# Reading an antibody interface with SdhE

The target is the FAD assembly factor SdhE from Pseudomonadota, and the binder is an antibody Fv.

Target sequence: MSQVEHVLWPRNVVRWRSRRGILELDLILMPFFDAYYHHLTPDQRHLHQWLLSQADADLQKWIFRKDRDPDLDPLHLSWIDFVSESVPSPII

Starting design: VH: QVQLVQSGGGLVQPGGSLRVSCAASGFTFSDYHMDWVRQAPGKGFEWVGRSESKLDDYTTEYAASVRGRFTISRHTSEDLLYLELNTVKTEDTAVYFCAREEQLQVEEFGPAPALDIWGQGTMVTVSS VL: DIQMTQSPSSVSASVGDRVIITCRASQGVNRFLAWYQQKPGRAPRLLIYDISNLHSGVPSRFSGRGSGTEFTLTINSLQPEDFATYYCQQLYSPPVTFGGGTKVEIK

This is the structural model for those sequences.
């Protein structure tokens, strides 16, 4: 039994955490939630929960500047790419 | 054998009510989103709504044309999906299909949803 | 709501012909695009999911392609059992919507 990994957030918490208050992130994360979340498996929902737990600065770096830490878990890297490619790039 | 067997339907007067049933067998019913789709005579398809899987607490969604009048529910111990049609109108006349929504995974992180199993359809006629 | 527009609405074809059906979405549907076959008085049958992946038991003469908003279903070498109505469907964003259908008729 893992301390946190087995507990999925309620859907409304996932929606709430998808709104970052930063336009470029909101234009990716909110449409992704609306279109994809109900299609995700439990494992994919845990990956998304990990993503939403990251700082806005890291998300901006990874998604828009494509600047990835070399030590990131390959599953996490693949998830960042999937999310960022699943919706149109925002126009700011 | 994976299948959906429908029952119910028939003739109903405008403003009336009826229930259409869909019995699932051969798969774990609680694991799947289940959809209702209708086809008016000689027409294409209109999505009616969805009951999401147990993972999403069986949350329901409805098309705007039926919201507030139709109710989707499950009898989870008997693997039954229901559509209750209330306050029906003549434009609700259609064949009603239940369908299983599979989340087919074509790559490690990419869902590919489709309605992979369909019931045979149940005719509902709304007429005075 | 995402509108799905199919063309042509019908086509008359002979056995052995190549048939192309086009589906256009009013906005991007990513890869959440499926194709169905329906014969009169019958439930639809899933043919293709994820734009181009054949569902189990579907003959290889069926193929799909496209991206974004424009998609095609191709039937290579039409067979007698292929005379039916074909529908595209998006599952990207609720409400789930279908194309108006393309009836493939023998002539």
């Amino acid at each position: 039994m893992s301390q946190v990994e087995h507990v999925l957030w309620p859907r409304n918490v996932v929606r709430w955490r998808s709104r970052r208050g930063i336009l470029e992130l909101d234009l990716i994360l909110m449409p992704f939630f609306d279109a994809y979340y109900h299609h995700l498996t439990p494992d994919q929902r845990h990956l998304h929960q990990w993503l939403l737990s990251q700082a806005d600065a890291d998300l901006q770096k990874w998604i828009f500047r494509k600047d990835r830490d070399p030590d990131l878990d390959p599953l996490h890297l693949s998830w960042i790419d999937f999310v960022s490619e699943s919706v149109p790039s925002p126009i700011i | 054998q994976v299948q959906l067997v429908q029952s119910g339907g028939g003739l109903v007067q405008p403003g009336g009510s009826l229930r259409v049933s869909c019995a699932a067998s051969g798969f774990t019913f609680s694991d799947y989103h289940m959809d209702w789709v209708r086809q008016a005579p000689g027409k294409g398809f209109e999505w009616v709504g969805r009951s999401e899987s147990k993972l999403d607490d069986y949350t329901t969604e409805y098309a705007a044309s039926v919201r507030g009048r139709f109710t989707i529910s499950r009898h989870t111990s008997e693997d039954l999906l229901y559509l209750e049609l209330n306050t029906v109108k003549t434009e609700d006349t259609a064949v009603y299909f239940c369908a299983r929504e599979e989340q087919l995974q074509v790559e490690e992180f990419g869902p590919a949803p489709a309605l992979d199993i369909w019931g045979q359809g149940t005719m509902v006629t709304v007429s005075s | 709501d995402i509108q799905m527009t199919q063309s042509p609405s019908s086509v008359s074809a002979s056995v052995g012909d190549r048939v192309i059906i086009t589906c256009r979405a009013s906005q991007g549907v990513n890869r959440f695009l499926a194709w169905y076959q329906q014969k009169p008085g019958r439930a639809p049958r899933l043919l293709i999911y994820d734009i181009s992946n054949l569902h189990s038991g579907v003959p290889s003469r069926f193929s799909g392609r496209g991206s974004g908003t424009e998609f095609t279903l191709t039937i290579n070498s039409l067979q007698p059992e292929d005379f039916a109505t074909y529908y595209c469907q998006q599952l990207y964003s609720p409400p789930v919507t279908f194309g108006g259908g393309t009836k493939v008729e023998i002539k």

Numbering runs sequentially along each chain, and binder residues carry the label VH or VL. Every structure here is a computer prediction, and every effect on binding is calculated from such models, not measured.

In the starting design, VH E52 forms a salt bridge with target R11, and VH D56 with both R11 and R45. VH L55 rests against target P42 and R45, while VH H33 hydrogen-bonds to the backbone of target H38. In CDR-H3, VH F109 lies against target S78, W79 and F82, and VH P113 against target H39.

VL F32 and VL Y92 cover target A35, Y36 and H39 between them. VL N30 hydrogen-bonds to target Y36 and the S86 backbone, and the VL L91 backbone to target H39. This design is the first running best.

## Variant 1

Problem: What does adding a hydroxyl in CDR-H3, through VH F109Y, do?

Solution: The calculation has no real preference, so the running best stands. Tyrosine only grazes target F82, giving up phenylalanine's packing with S78, W79 and F82. Meanwhile VH P111 settles against target L40, which may compensate.

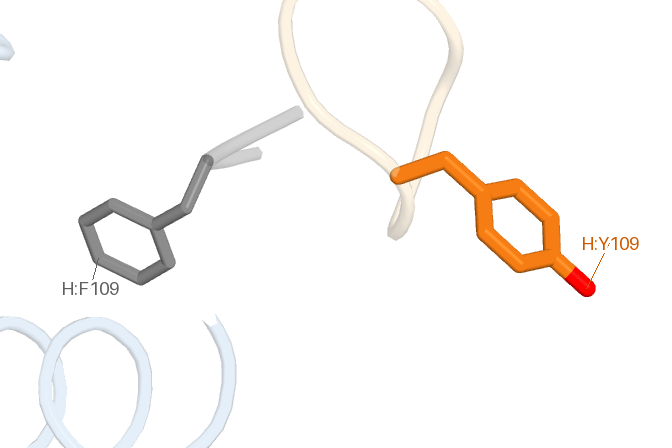
VH F109Y, with the old binder laid onto the new pose and no target residue near enough to draw; close-ups show old side chains in gray, new ones in orange and target residues in blue. Each close-up shows one of several predicted models, with close polar atoms joined by dashes; the text follows the consensus of the predictions, so the two can differ.

## Variant 2

Problem: How does VH P111H, also in CDR-H3, fare?

Solution: It comes out about even and is not kept. Proline had no steady target contact, and histidine merely brushes target T41 and Q44. The hydrogen bond from the VL L91 backbone to target H39 disappears at little apparent cost.

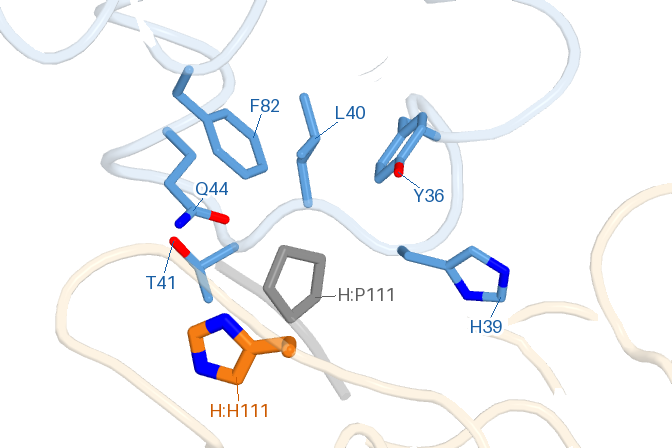
VH P111H with target Y36, H39, L40, T41, Q44 and F82.

## Variant 3

Problem: What follows from pairing VH D56Q in CDR-H2 with VL Y92N in CDR-L3?

Solution: The pair is disfavored by the calculation and dropped. The variant cannot be placed reliably on the target, so its contacts are unknown. Neutral glutamine cannot reproduce the salt bridges to target R11 and R45, and asparagine lacks the ring that covered target A35 and Y36. Either change could be responsible.

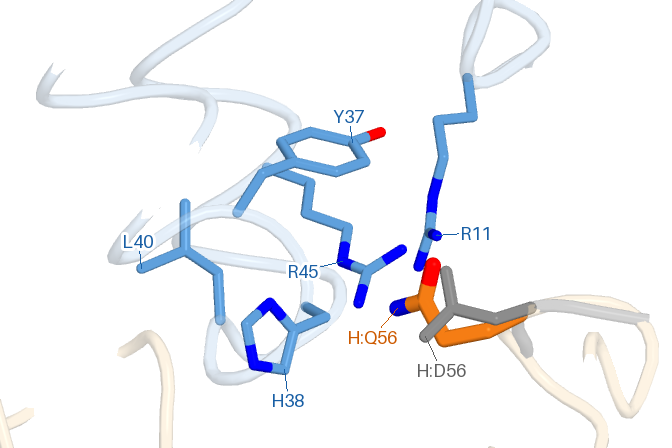
VH D56Q, with the variant laid onto the earlier pose, beside target R11, Y37, H38, L40 and R45.

## Variant 4

Problem: What happens when VH Q103S shortens a CDR-H3 side chain?

Solution: The calculation favors it, and it becomes the running best. Glutamine had no steady contact, while serine lightly touches target H39. VH P111 now meets target Y36, although the VL L91 bond to target H39 is lost. The smaller residue may let the loop sit closer.

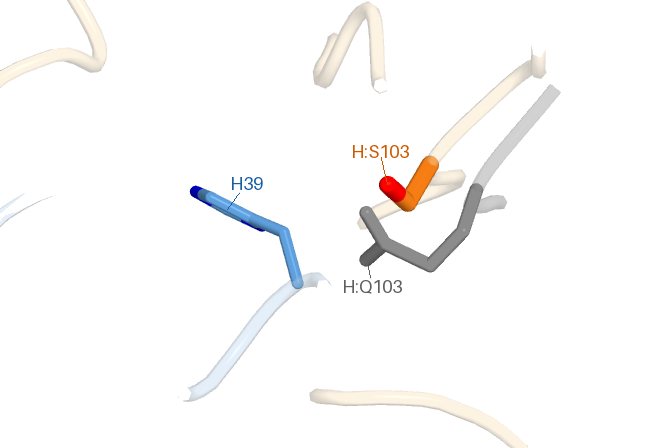
VH Q103S beside target H39.

## Variant 5

Problem: How does a hydrophobic residue at that position, VH S103L, compare?

Solution: Leucine is disfavored by the calculation, so serine stays. It presses against target H39 more fully than serine did, but more contact need not mean a better fit. The site may have little room for bulk.

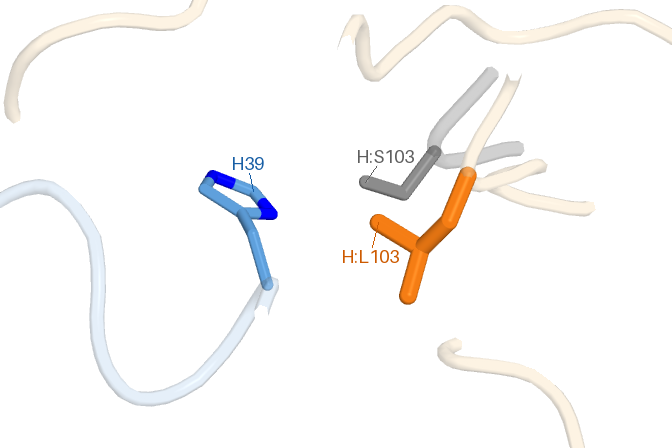
VH S103L beside target H39.

## Variant 6

Problem: What is the effect of placing an acid in CDR-H3 with VH P111D?

Solution: The calculation strongly disfavors it, and it is discarded. In the running best, this proline nestles among target Y36, H39 and F82; with aspartate, no dependable pose emerges. Histidine was tolerated earlier, before the position made these contacts, so the likely trouble is a negative charge in an aromatic patch.

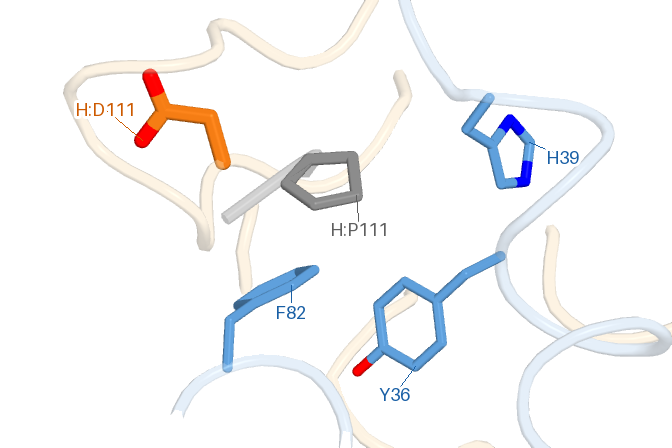
VH P111D with target Y36, H39 and F82.

## Variant 7

Problem: How do two arginines in CDR-L1, VL N30R and VL F32R, affect the design?

Solution: Together they are disfavored by the calculation and left behind. VL R30 trades hydrogen bonds with target Y36 and S86 for packing along S86 to P88 and a bond to the V87 backbone. VL R32 lies against target Y36 and hydrogen-bonds to it, but loses phenylalanine's contact with H39. VH E101 gains a bond to target H39. Neither arginine finds an acidic partner, so burying their charges may cost more than the new bonds return.

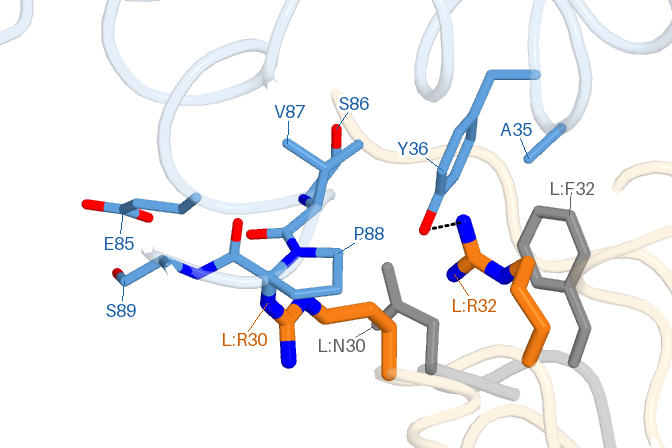
VL N30R and VL F32R with target A35, Y36 and E85 through S89.

## Variant 8

Problem: What comes of putting a large ring into CDR-H3 with VH G110W?

Solution: This mutation is favored by the calculation and joins the running best. Glycine only skimmed target F82, whereas tryptophan spreads across Y36, F82, E85 and S86. Its broad indole ring probably fills unused space beside the two target aromatics.

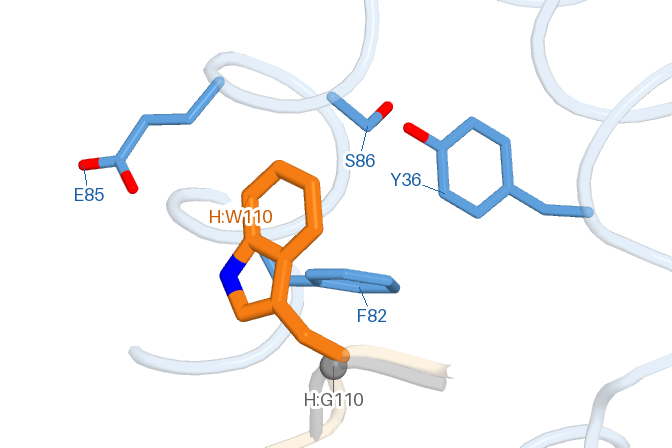
VH G110W with target Y36, F82, E85 and S86.

## Variant 9

Problem: What about VH E52W in CDR-H2 together with VL N30T in CDR-L1?

Solution: The calculation favors the pair, and both are carried forward. VH position 52 exchanges its salt bridge with target R11 for packing against H38. VL T30 keeps the hydrogen bond to target Y36 but not the one to the S86 backbone, and VH S103 now bonds to target H39. Ring contact may outweigh the lost polar links, but neither mutation can be credited alone.

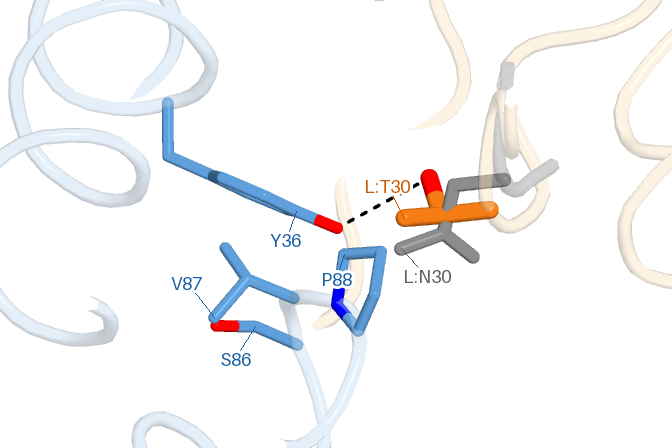
VL N30T with target Y36, S86, V87 and P88.

## Variant 10

Problem: Where does combining VH S103N with VL Y92R lead?

Solution: The combination is disfavored by the calculation, leaving the running best unchanged. Asparagine replaces serine's hydrogen bond to target H39 with one to that residue's backbone. Arginine only grazes target A35 and P88, where tyrosine sat firmly against A35, and VL T30 loses its bond to target Y36. Looser light-chain contact or crowding at VH position 103 could explain the result.

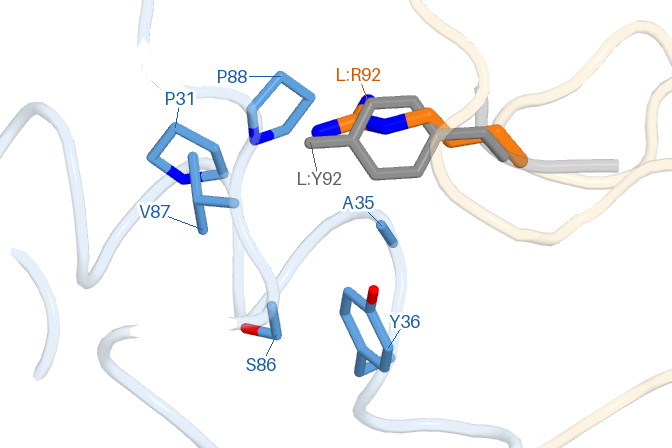
VL Y92R with target P31, A35, Y36, S86, V87 and P88.

## Variant 11

Problem: Does VH's partner chain respond to a change in CDR-L2, VL H55Q?

Solution: The calculation is essentially indifferent, and histidine stays. Neither residue makes steady contact with the target. VH W52 picks up a contact with target H39, with no evident benefit.

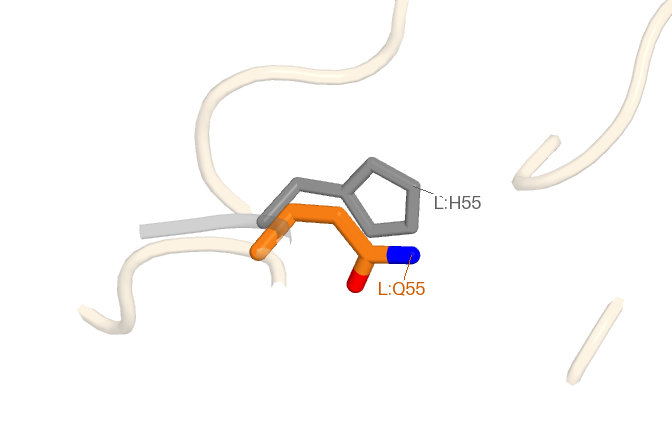
VL H55Q, with no target residue near enough to draw.

## Variant 12

Problem: What does a polar side chain bring to CDR-H3 in VH P113N?

Solution: It is disfavored by the calculation and not adopted. Asparagine keeps proline's packing with target H39 and adds a hydrogen bond, while VH W52 also reaches H39. These gains do not explain the outcome; proline's rigidity may help hold the loop's shape.

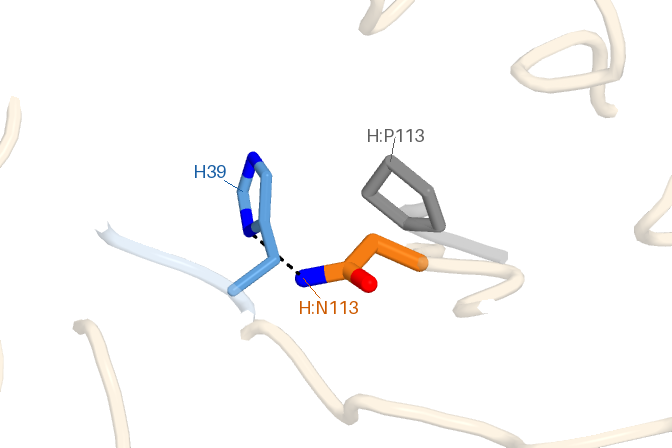
VH P113N beside target H39.

## Variant 13

Problem: How does the conservative CDR-L3 mutation VL V96L fare?

Solution: Favored by the calculation, it enters the running best. Neither valine nor leucine touches the target steadily, and VL T30 loses its hydrogen bond to target Y36. The contacts offer no explanation, though better packing inside the Fv is possible.

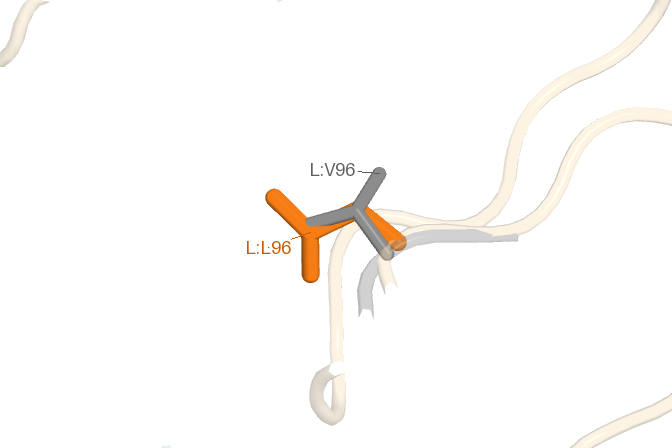
VL V96L, with no target residue near enough to draw.

## Variant 14

Problem: What happens when VH E108Q removes a charge from CDR-H3?

Solution: The calculation sees little difference, so glutamate remains. It brushes target S78, and glutamine brushes both L75 and S78. Charge seems to matter little at this edge of the interface.

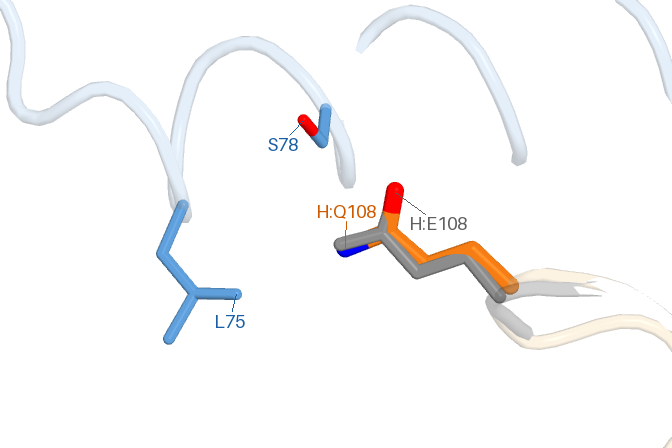
VH E108Q with target L75 and S78.

## Variant 15

Problem: What results from VH S103P combined with VL F32R?

Solution: This pair is strongly disfavored by the calculation and set aside. Proline still contacts target H39 but cannot supply serine's hydrogen bond. Arginine stays against target Y36, swaps packing with H39 for a hydrogen bond, and bonds to the A35 backbone. VH E101 also bonds to target H39. A distorted loop or a buried charge may be to blame; both variants containing VL F32R lose ground, but it is never tried alone.

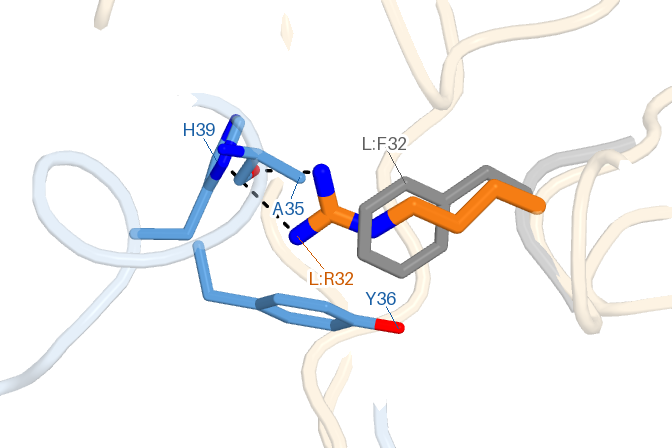
VL F32R with target A35, Y36 and H39.

## What the target wants

The best design overall carries VH E52W, VH Q103S, VH G110W, VL N30T and VL V96L. The calculation strongly favors it over the start, and its interface is predicted with confidence.

Final design: VH: QVQLVQSGGGLVQPGGSLRVSCAASGFTFSDYHMDWVRQAPGKGFEWVGRSWSKLDDYTTEYAASVRGRFTISRHTSEDLLYLELNTVKTEDTAVYFCAREESLQVEEFWPAPALDIWGQGTMVTVSS VL: DIQMTQSPSSVSASVGDRVIITCRASQGVTRFLAWYQQKPGRAPRLLIYDISNLHSGVPSRFSGRGSGTEFTLTINSLQPEDFATYYCQQLYSPPLTFGGGTKVEIK

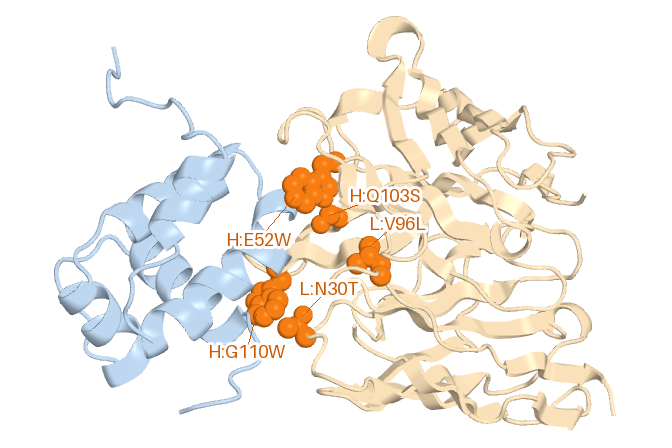
The final complex, with the target in pale blue, the binder in pale orange and side chains that differ from the start as orange spheres.

The predictions favor rings over the target's aromatic patch of Y36, H39 and F82: VH W110, VH P111, VH P113 and VL F32. VH F109 extends this cover toward target L47, L75 and W79, though tyrosine there scores as an even trade in the starting design. Beside target H39, they favor a small hydrogen-bonding side chain, VH S103.

On one flank, the favored design keeps an acid, VH D56, facing target R11 and R45, with VH L55 against P42 and VH W52 and VH H33 at target H38. On the other, VL Y92 and VL T30 cover target A35, V87 and P88. Leucine is preferred at VL position 96, without direct contact.

The predictions argue against an acid at VH position 111, bulk at VH position 103 and asparagine at VH position 113. Less certainly, since these mutations come only in pairs, they discourage arginine at VL positions 30, 32 and 92 and the loss of VH D56. On this surface, extra hydrogen bonds alone do not ensure better predicted binding.